The starting design was an 86-residue minibinder directed at the biotin carboxyl carrier protein subunit of acetyl-CoA carboxylase from Bacillales.

Target sequence: MRIISSVSGTVNRLYVKEGQNVALNSIVAIIESMKMEIPIESNSVGKVIQLKVKIGEFVNEGDEIIELEK

Starting design: GPMTLAEFEARQDRGLEEFEEYVRAAPPEERRELLEDAREEYRGQPAIFARGEVRMSREGDERARRERIANAERRLRRFEAFAREQ

Here is the predicted structure of the unmutated complex.
Amino acid sequence: MRIISSVSGTVNRLYVKEGQNVALNSIVAIIESMKMEIPIESNSVGKVIQLKVKIGEFVNEGDEIIELEK
Amino acid sequence: GPMTLAEFEARQDRGLEEFEEYVRAAPPEERRELLEDAREEYRGQPAIFARGEVRMSREGDERARRERIANAERRLRRFEAFAREQ
């Protein structure tokens, strides 16, 4: 299960770490886009198996940022 | 597209409800770890919503922001009560 960025921008915050269980709709990251902070929600309950990005990295809309395992 | 404040809050409440059911379905010996992992998320939500620049819903005014903070605090209290019972 992949969580993707809904916007292009810079990763401002990551609120989860590898190994962490997250709930459906939890805010897992904040992307800064055009001077606004856009929250990214988890699309599933599950365990974070990989962070694909780090704070400060630029991402495009549609890029995978977090991989979950159920 | 942007959702209404009411829709946003309902999604967050549903997420907590589903997580509670997930924990209840887990073996008792696994529940503590599940709860510890989620606690940091719920503790952090009020501060996330307090930042002011974060667009959570279609409504961007200060009243909506305060309402999102209050609801995050309510969900944290619900989470903490649930965790004590497990």

All structures and changes in binding came from computation, not measurement. Binder helix 1 lay against target Ala23, Leu24, Asn25, Glu41 and Val45, while helix 2 met target Tyr15, Gln20, Asn21, Ser26 and Ile27. The following loop ran beside the target strand carrying Glu37 and Pro39. Substitutions were made in the binder, each variant being built from and compared with the best design so far, termed the reference.

## Variant 1

The substitutions p.Glu18Arg and p.Asp37Gln were combined. Binder Glu18 had rested on target Leu24, while Asp37 had touched target Gln20 and hydrogen-bonded to the backbone and side chain of target Asn21. Predicted binding was weaker. No reliable placement emerged, so contacts could not explain the result.

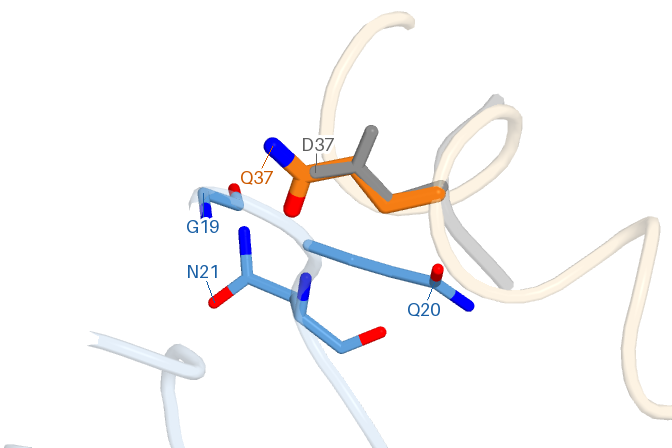
The p.Asp37Gln variant is overlaid on the reference pose, with the old side chain gray, the new one orange and target Gly19, Gln20 and Asn21 blue. Throughout, dashed lines are the polar contacts of just the one model drawn; a bond that most other predictions lack is treated as absent in the text.

## Variant 2

Here p.Asp37His replaced the same partner of target Asn21, and p.Ile48Glu put a charge where isoleucine had met target Tyr15. The calculation disfavored the pair. Its docking was uncertain, although losing either the hydrogen bonds or the nonpolar contact could have been costly.

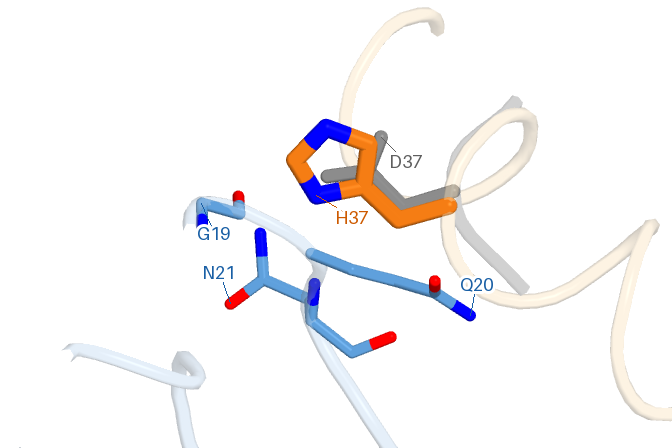
Target Gly19, Gln20 and Asn21 are shown with p.Asp37His, superimposed on the reference pose.

## Variant 3

The single substitution p.Glu41Met removed a helix 2 carboxylate that had hydrogen-bonded to target Ser26. This variant was predicted to bind far better and became the reference. Methionine still touched target Ser26 and also reached target Val22 and Ala23, while binder Phe8 and Phe19 gained contacts with target Ile27 and Val45, respectively. Covering this largely nonpolar patch with a flexible hydrophobic chain probably outweighed the lost hydrogen bond.

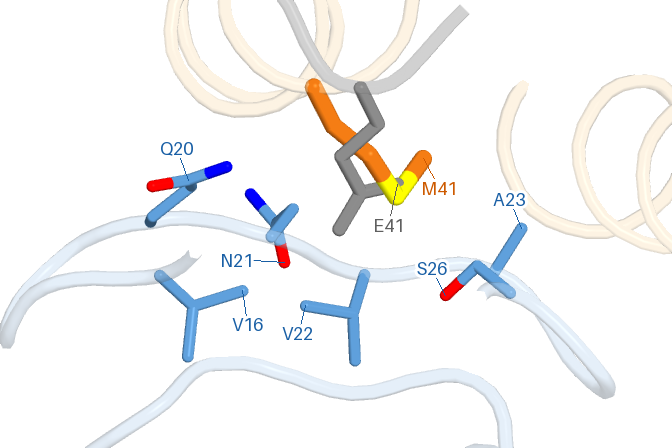
The p.Glu41Met site is shown with target Val16, Gln20, Asn21, Val22, Ala23 and Ser26.

## Variant 4

In helix 1, p.Arg11Tyr replaced an arginine that had hydrogen-bonded to target Asn25 and formed a salt bridge with target Glu41. Predicted binding was much weaker, and the complex could not be modelled with confidence. Tyrosine lacks the positive charge needed for that bridge, a plausible cause.

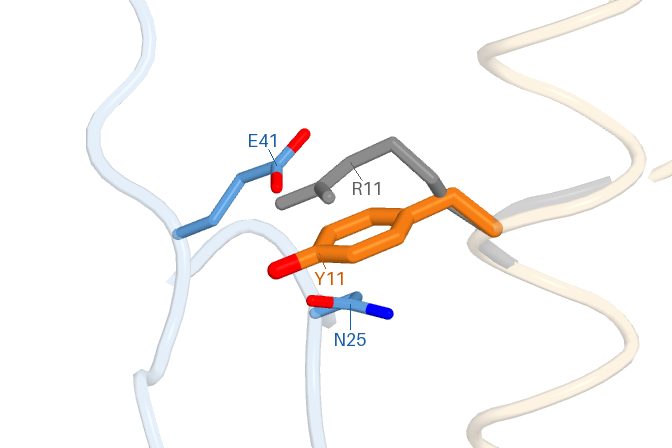
The p.Arg11Tyr variant is laid onto the reference pose beside target Asn25 and Glu41.

## Variant 5

Neither residue changed by p.Met3His and p.Arg68Trp, in helices 1 and 3, had made steady contact with the target. The calculation strongly favored the pair, and both were carried forward. The new side chains also lacked steady contacts, but binder Leu34 regained target Asn21 and binder Arg58 hydrogen-bonded to the backbone of target Met34, while some other polar contacts disappeared. The benefit was presumably indirect and could not be assigned to either substitution.

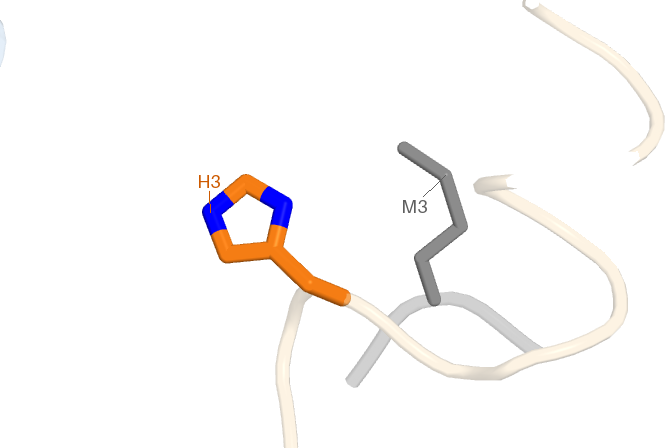
The p.Met3His site is shown, with no target residue near enough to draw.

## Variant 6

Two conservative substitutions, p.Arg11Lys and p.Val54Leu, altered the partner of target Asn25 and Glu41 and a loop valine resting on target Pro39. The variant was predicted to bind much worse. Lysine preserved the arginine's contacts and leucine added target Ile30, but binder Arg58 lost target Met34 and Met36. The larger leucine may have disturbed the loop, although its effect was not isolated.

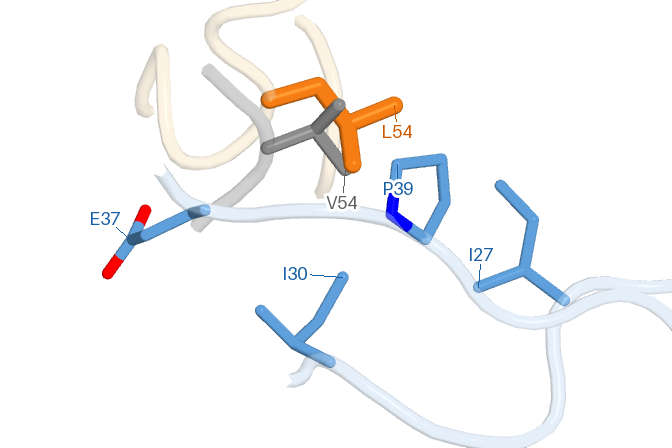
Target Ile27, Ile30, Glu37 and Pro39 are drawn around p.Val54Leu.

## Variant 7

With p.Tyr22Leu, a helix 1 ring lying against target Val45 gave way to a smaller aliphatic group. Predicted binding weakened. Leucine still reached that valine, but neighboring binder Phe19 lost target Ala23 and Val45, suggesting that the tyrosine had supported the surrounding packing.

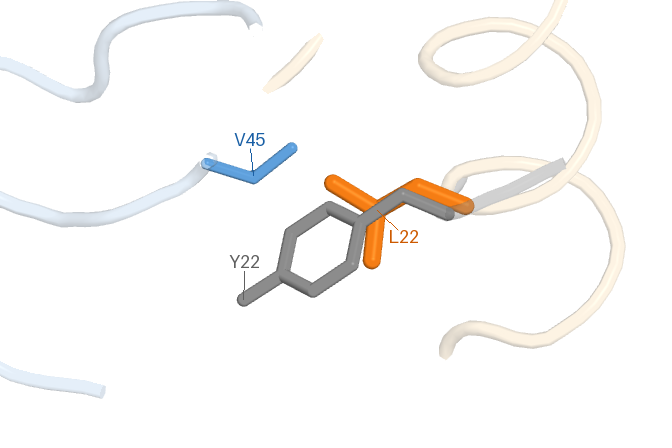
The p.Tyr22Leu site is shown beside target Val45.

## Variant 8

This variant combined p.Gly15Ala, p.Arg55Glu and p.Arg58Leu. Binder Gly15 had only grazed target Ala23, Leu24 and Asn25, Arg55 had paired its backbone with target Glu37, and Arg58 had engaged target Met34 and Met36. The combination was strongly disfavored by the calculation. The binder shifted, bringing Ala15 against target Ser26 and Glu55 against target Ile38, with the backbone pairing gone and Leu58 lacking a steady partner. Added bulk at position 15 or repulsion between binder Glu55 and target Glu37 could have driven the movement.

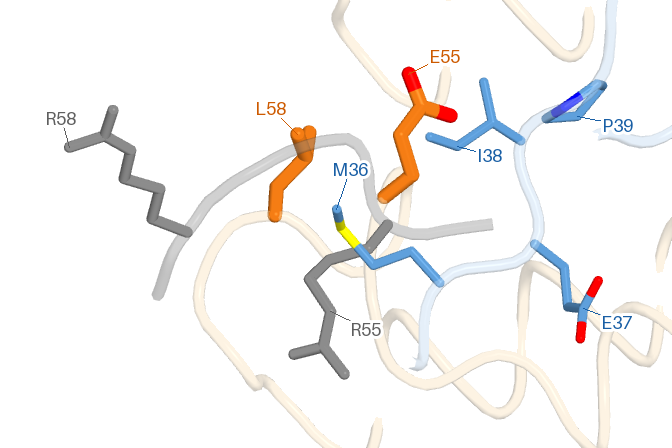
The p.Arg55Glu and p.Arg58Leu sites appear with target Met36, Glu37, Ile38 and Pro39, the reference binder overlaid on the new pose.

## Variant 9

The substitution p.Met41Glu restored glutamate where methionine had been touching target Val22 and Ser26. Predicted binding was far weaker. The hydrogen bond to target Ser26 returned, but the contact with target Val22 vanished, supporting the inference that this site suited nonpolar packing better than a carboxylate.

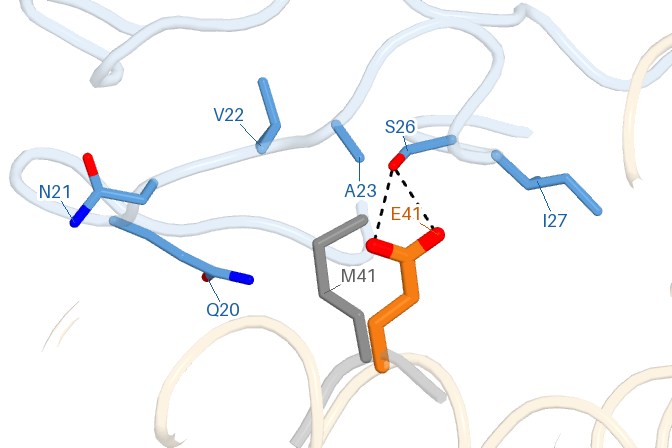
The p.Met41Glu site is shown with target Gln20, Asn21, Val22, Ala23, Ser26 and Ile27.

## Variant 10

The substitutions p.Gln12Met, p.Glu53Thr and p.Val54Ile came together. Binder Gln12 had hydrogen-bonded to the backbone of target Asn25, Glu53 had formed a salt bridge with target Arg13 and a hydrogen bond with target Tyr15, and Val54 had touched target Pro39. The calculation heavily disfavored this variant. Binder Met12 merely rested on target Asn25, Thr53 hydrogen-bonded to target Glu37, and Ile54 added target Ile30 and Glu37. These contacts apparently did not compensate for the polar interactions lost.

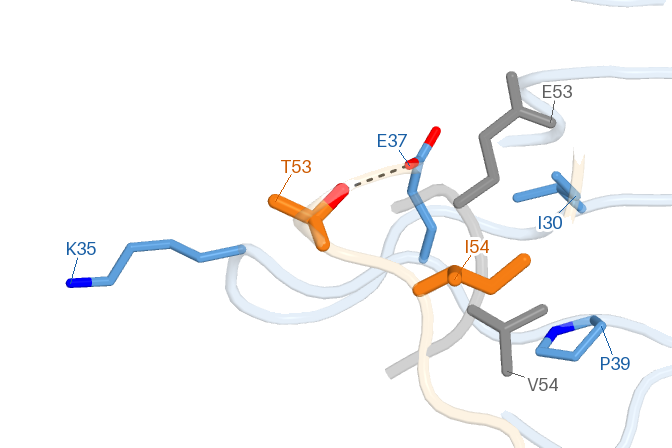
Target Ile30, Lys35, Glu37 and Pro39 accompany p.Glu53Thr and p.Val54Ile, with the reference binder laid onto the new pose.

## Variant 11

The tyrosine against target Val45 was exchanged for a charged residue by p.Tyr22Arg. The variant was predicted to bind worse. Arginine maintained contact with target Val45, but binder Phe19 lost it, as in the leucine variant. An aromatic ring at position 22 may therefore have helped to seat its neighbor.

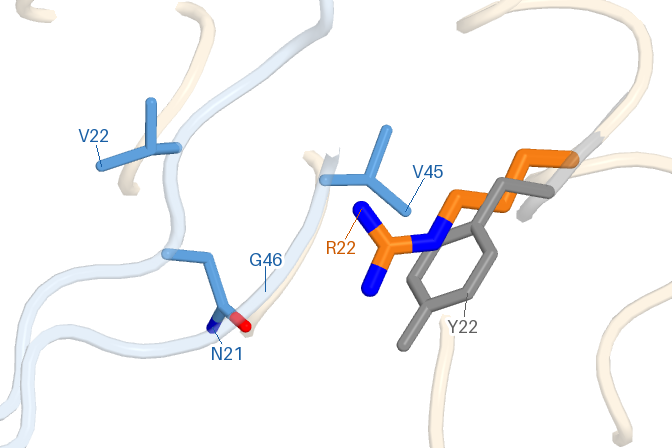
The p.Tyr22Arg site is shown with target Asn21, Val22, Val45 and Gly46.

## Variant 12

Here p.Arg14Tyr changed a helix 1 residue without a steady target partner, and p.Met56His changed a loop residue lying on target Pro39. Much weaker binding was predicted. Binder Tyr14 reached target Leu24 while binder Glu18 lost it, and neither His56 nor Arg58 of the binder held a steady contact. Loosening of the loop was a likely contributor.

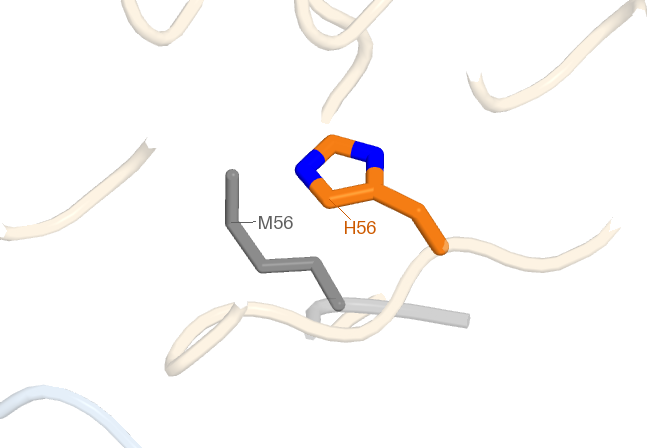
The p.Met56His site is shown with the reference binder overlaid on the new pose and no target residue within drawing range.

## Variant 13

This variant carried p.Glu18Arg, p.Phe19Tyr and p.Pro46Val. Binder Glu18 had touched target Leu24, Phe19 had covered target Ala23 and Val45, and Pro46 in helix 2 had lacked a steady partner. Predicted binding was stronger, and all three entered the reference. Binder Arg18 kept target Leu24, Tyr19 extended the ring's contacts to target Val22, and Val46 remained unengaged. Broader aromatic packing or removal of a helical proline might have helped, but their contributions were not separated.

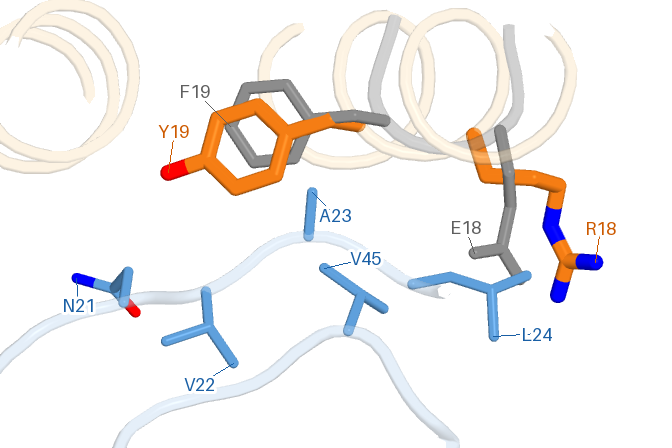
Target Asn21, Val22, Ala23, Leu24 and Val45 are drawn with p.Phe19Tyr and p.Glu18Arg.

## Variant 14

Helix 2 received p.Glu33Asp, p.Met41Glu and p.Ile48Asn. Binder Glu33 had formed a salt bridge with target Lys47, Met41 had covered target Val22, Ala23 and Ser26, and Ile48 had met target Tyr15. The calculation strongly disfavored the set and gave no dependable pose. Glutamate at binder position 41 had been costly alone and probably accounted for part of the loss.

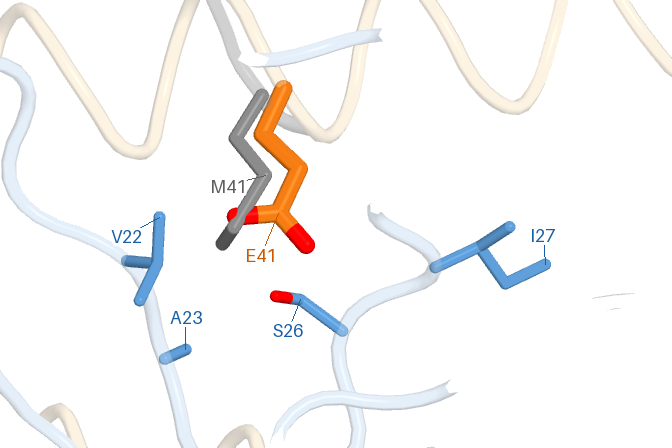
The p.Met41Glu site is shown near target Val22, Ala23, Ser26 and Ile27.

## Variant 15

The substitution p.Tyr19Phe removed the hydroxyl from the ring on target Val22, Ala23 and Val45, while p.Asp37Glu lengthened the partner of target Gln20 and Asn21. The pair was predicted to bind far worse. Binder Phe19 had no steady contact, and binder Glu37 hydrogen-bonded to the side chain of target Asn21 but no longer to its backbone. Because phenylalanine had packed here in earlier references, the longer acid was the likelier cause.

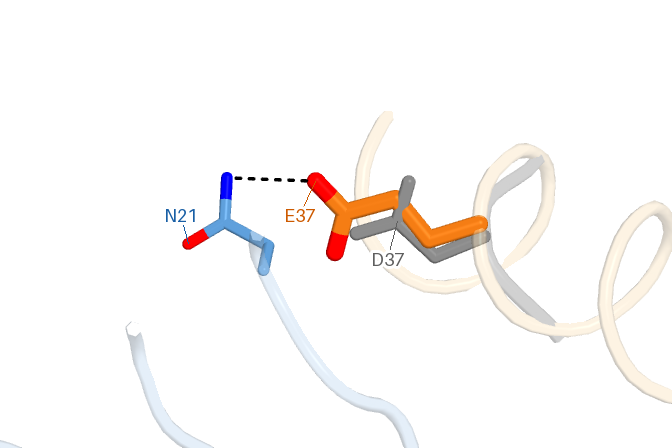
Target Asn21 is shown with p.Asp37Glu, the reference binder superimposed on the new pose.

## Variant 16

In p.Tyr22Leu and p.Arg58Leu, leucines replaced the ring on target Val45 and the arginine bonded to the backbone of target Met34. Binding was predicted to be weaker. Binder Leu22 scarcely reached target Val45, and Leu58 traded the hydrogen bond for packing against target Lys35 and Met36. The result resembled that of p.Tyr22Leu alone, leaving the effect at position 58 unclear.

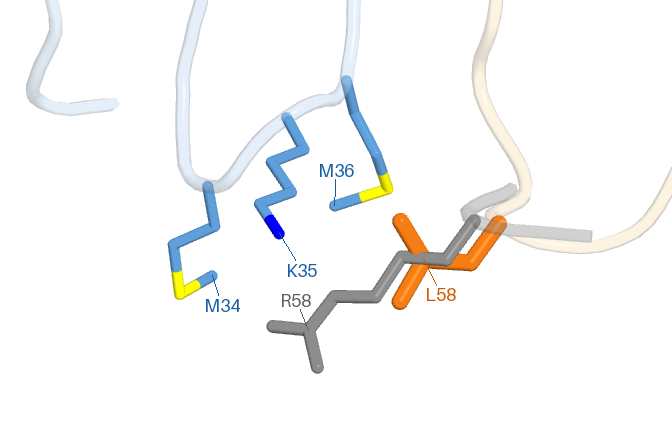
The p.Arg58Leu site is shown with target Met34, Lys35 and Met36.

## Variant 17

Here p.Asp37Leu removed the carboxylate bonded to target Asn21, and p.Arg55Tyr changed the loop residue paired with target Glu37. The variant was disfavored by the calculation. Binder Tyr55 preserved the backbone pairing, whereas Leu37 lay against target Asn21, Val22 and Ala23 without hydrogen bonds, and binder Arg11 lost contacts with target Asn25. Nonpolar packing seemed a poor replacement for the aspartate's bonds.

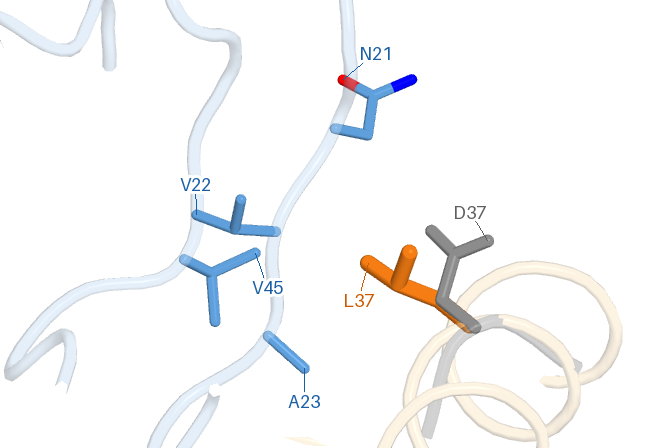
Target Asn21, Val22, Ala23 and Val45 appear with p.Asp37Leu, the reference binder laid onto the new pose.

## Variant 18

The substitutions were p.Tyr19Lys, p.Glu53Ala and p.Val54Phe. Binder Tyr19 had covered target Val22, Ala23 and Val45, Glu53 had engaged target Arg13 and Tyr15, and Val54 had rested on target Pro39. Predicted binding was much weaker. The binder docked differently, with Lys19 unengaged, Ala53 just brushing target Ile27, and Phe54 against target Tyr15, Ile27 and Ile30. Losing both the tyrosine packing and the salt bridge probably undermined the original arrangement.

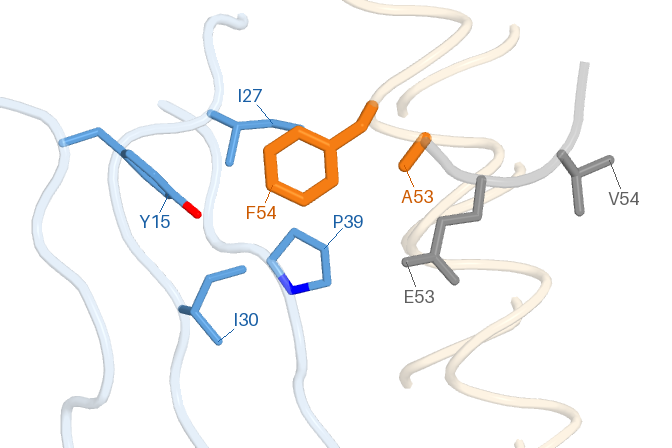
The p.Val54Phe and p.Glu53Ala sites appear with target Tyr15, Ile27, Ile30 and Pro39, the reference binder overlaid on the new pose.

## Resulting design

Variant 13 was the best overall and was predicted to bind far better than the start, with a confidently modelled interface. It carried p.Met3His, p.Glu18Arg, p.Phe19Tyr, p.Glu41Met, p.Pro46Val and p.Arg68Trp.

Final sequence: GPHTLAEFEARQDRGLERYEEYVRAAPPEERRELLEDAREMYRGQVAIFARGEVRMSREGDERARREWIANAERRLRRFEAFAREQ

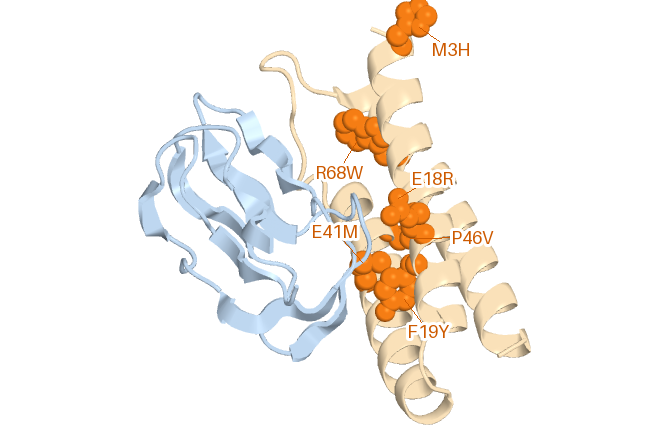
The final complex is shown with the target pale blue, the binder pale orange and side chains differing from the start as orange spheres.

## What the predictions favored

The predictions favored hydrophobic cover over target Val22, Ala23 and Val45, supplied by binder Met41 and aromatic residues at positions 19 and 22. Around this patch they favored specific polar partners: a short aspartate at binder position 37 for target Asn21, arginine at 11 and glutamine at 12 for the site formed by target Asn25 and Glu41, and glutamate at 53 for target Arg13 and Tyr15. The preferred designs also kept binder Ile48 on target Tyr15, Phe8 and Phe49 on target Ile27, Val54 and Met56 on target Pro39, and the backbone of Arg55 paired with target Glu37. Binder His3 and Trp68 were favored as a pair despite lacking steady contacts.

Only binder positions 11, 22 and 41 were varied alone, so the clearest changes to avoid were tyrosine at 11, leucine or arginine at 22, and glutamate at 41. Combined substitutions also argued against replacing binder Asp37, making position 48 polar or enlarging Val54. New contacts gained at the expense of established ones generally went with weaker predicted binding.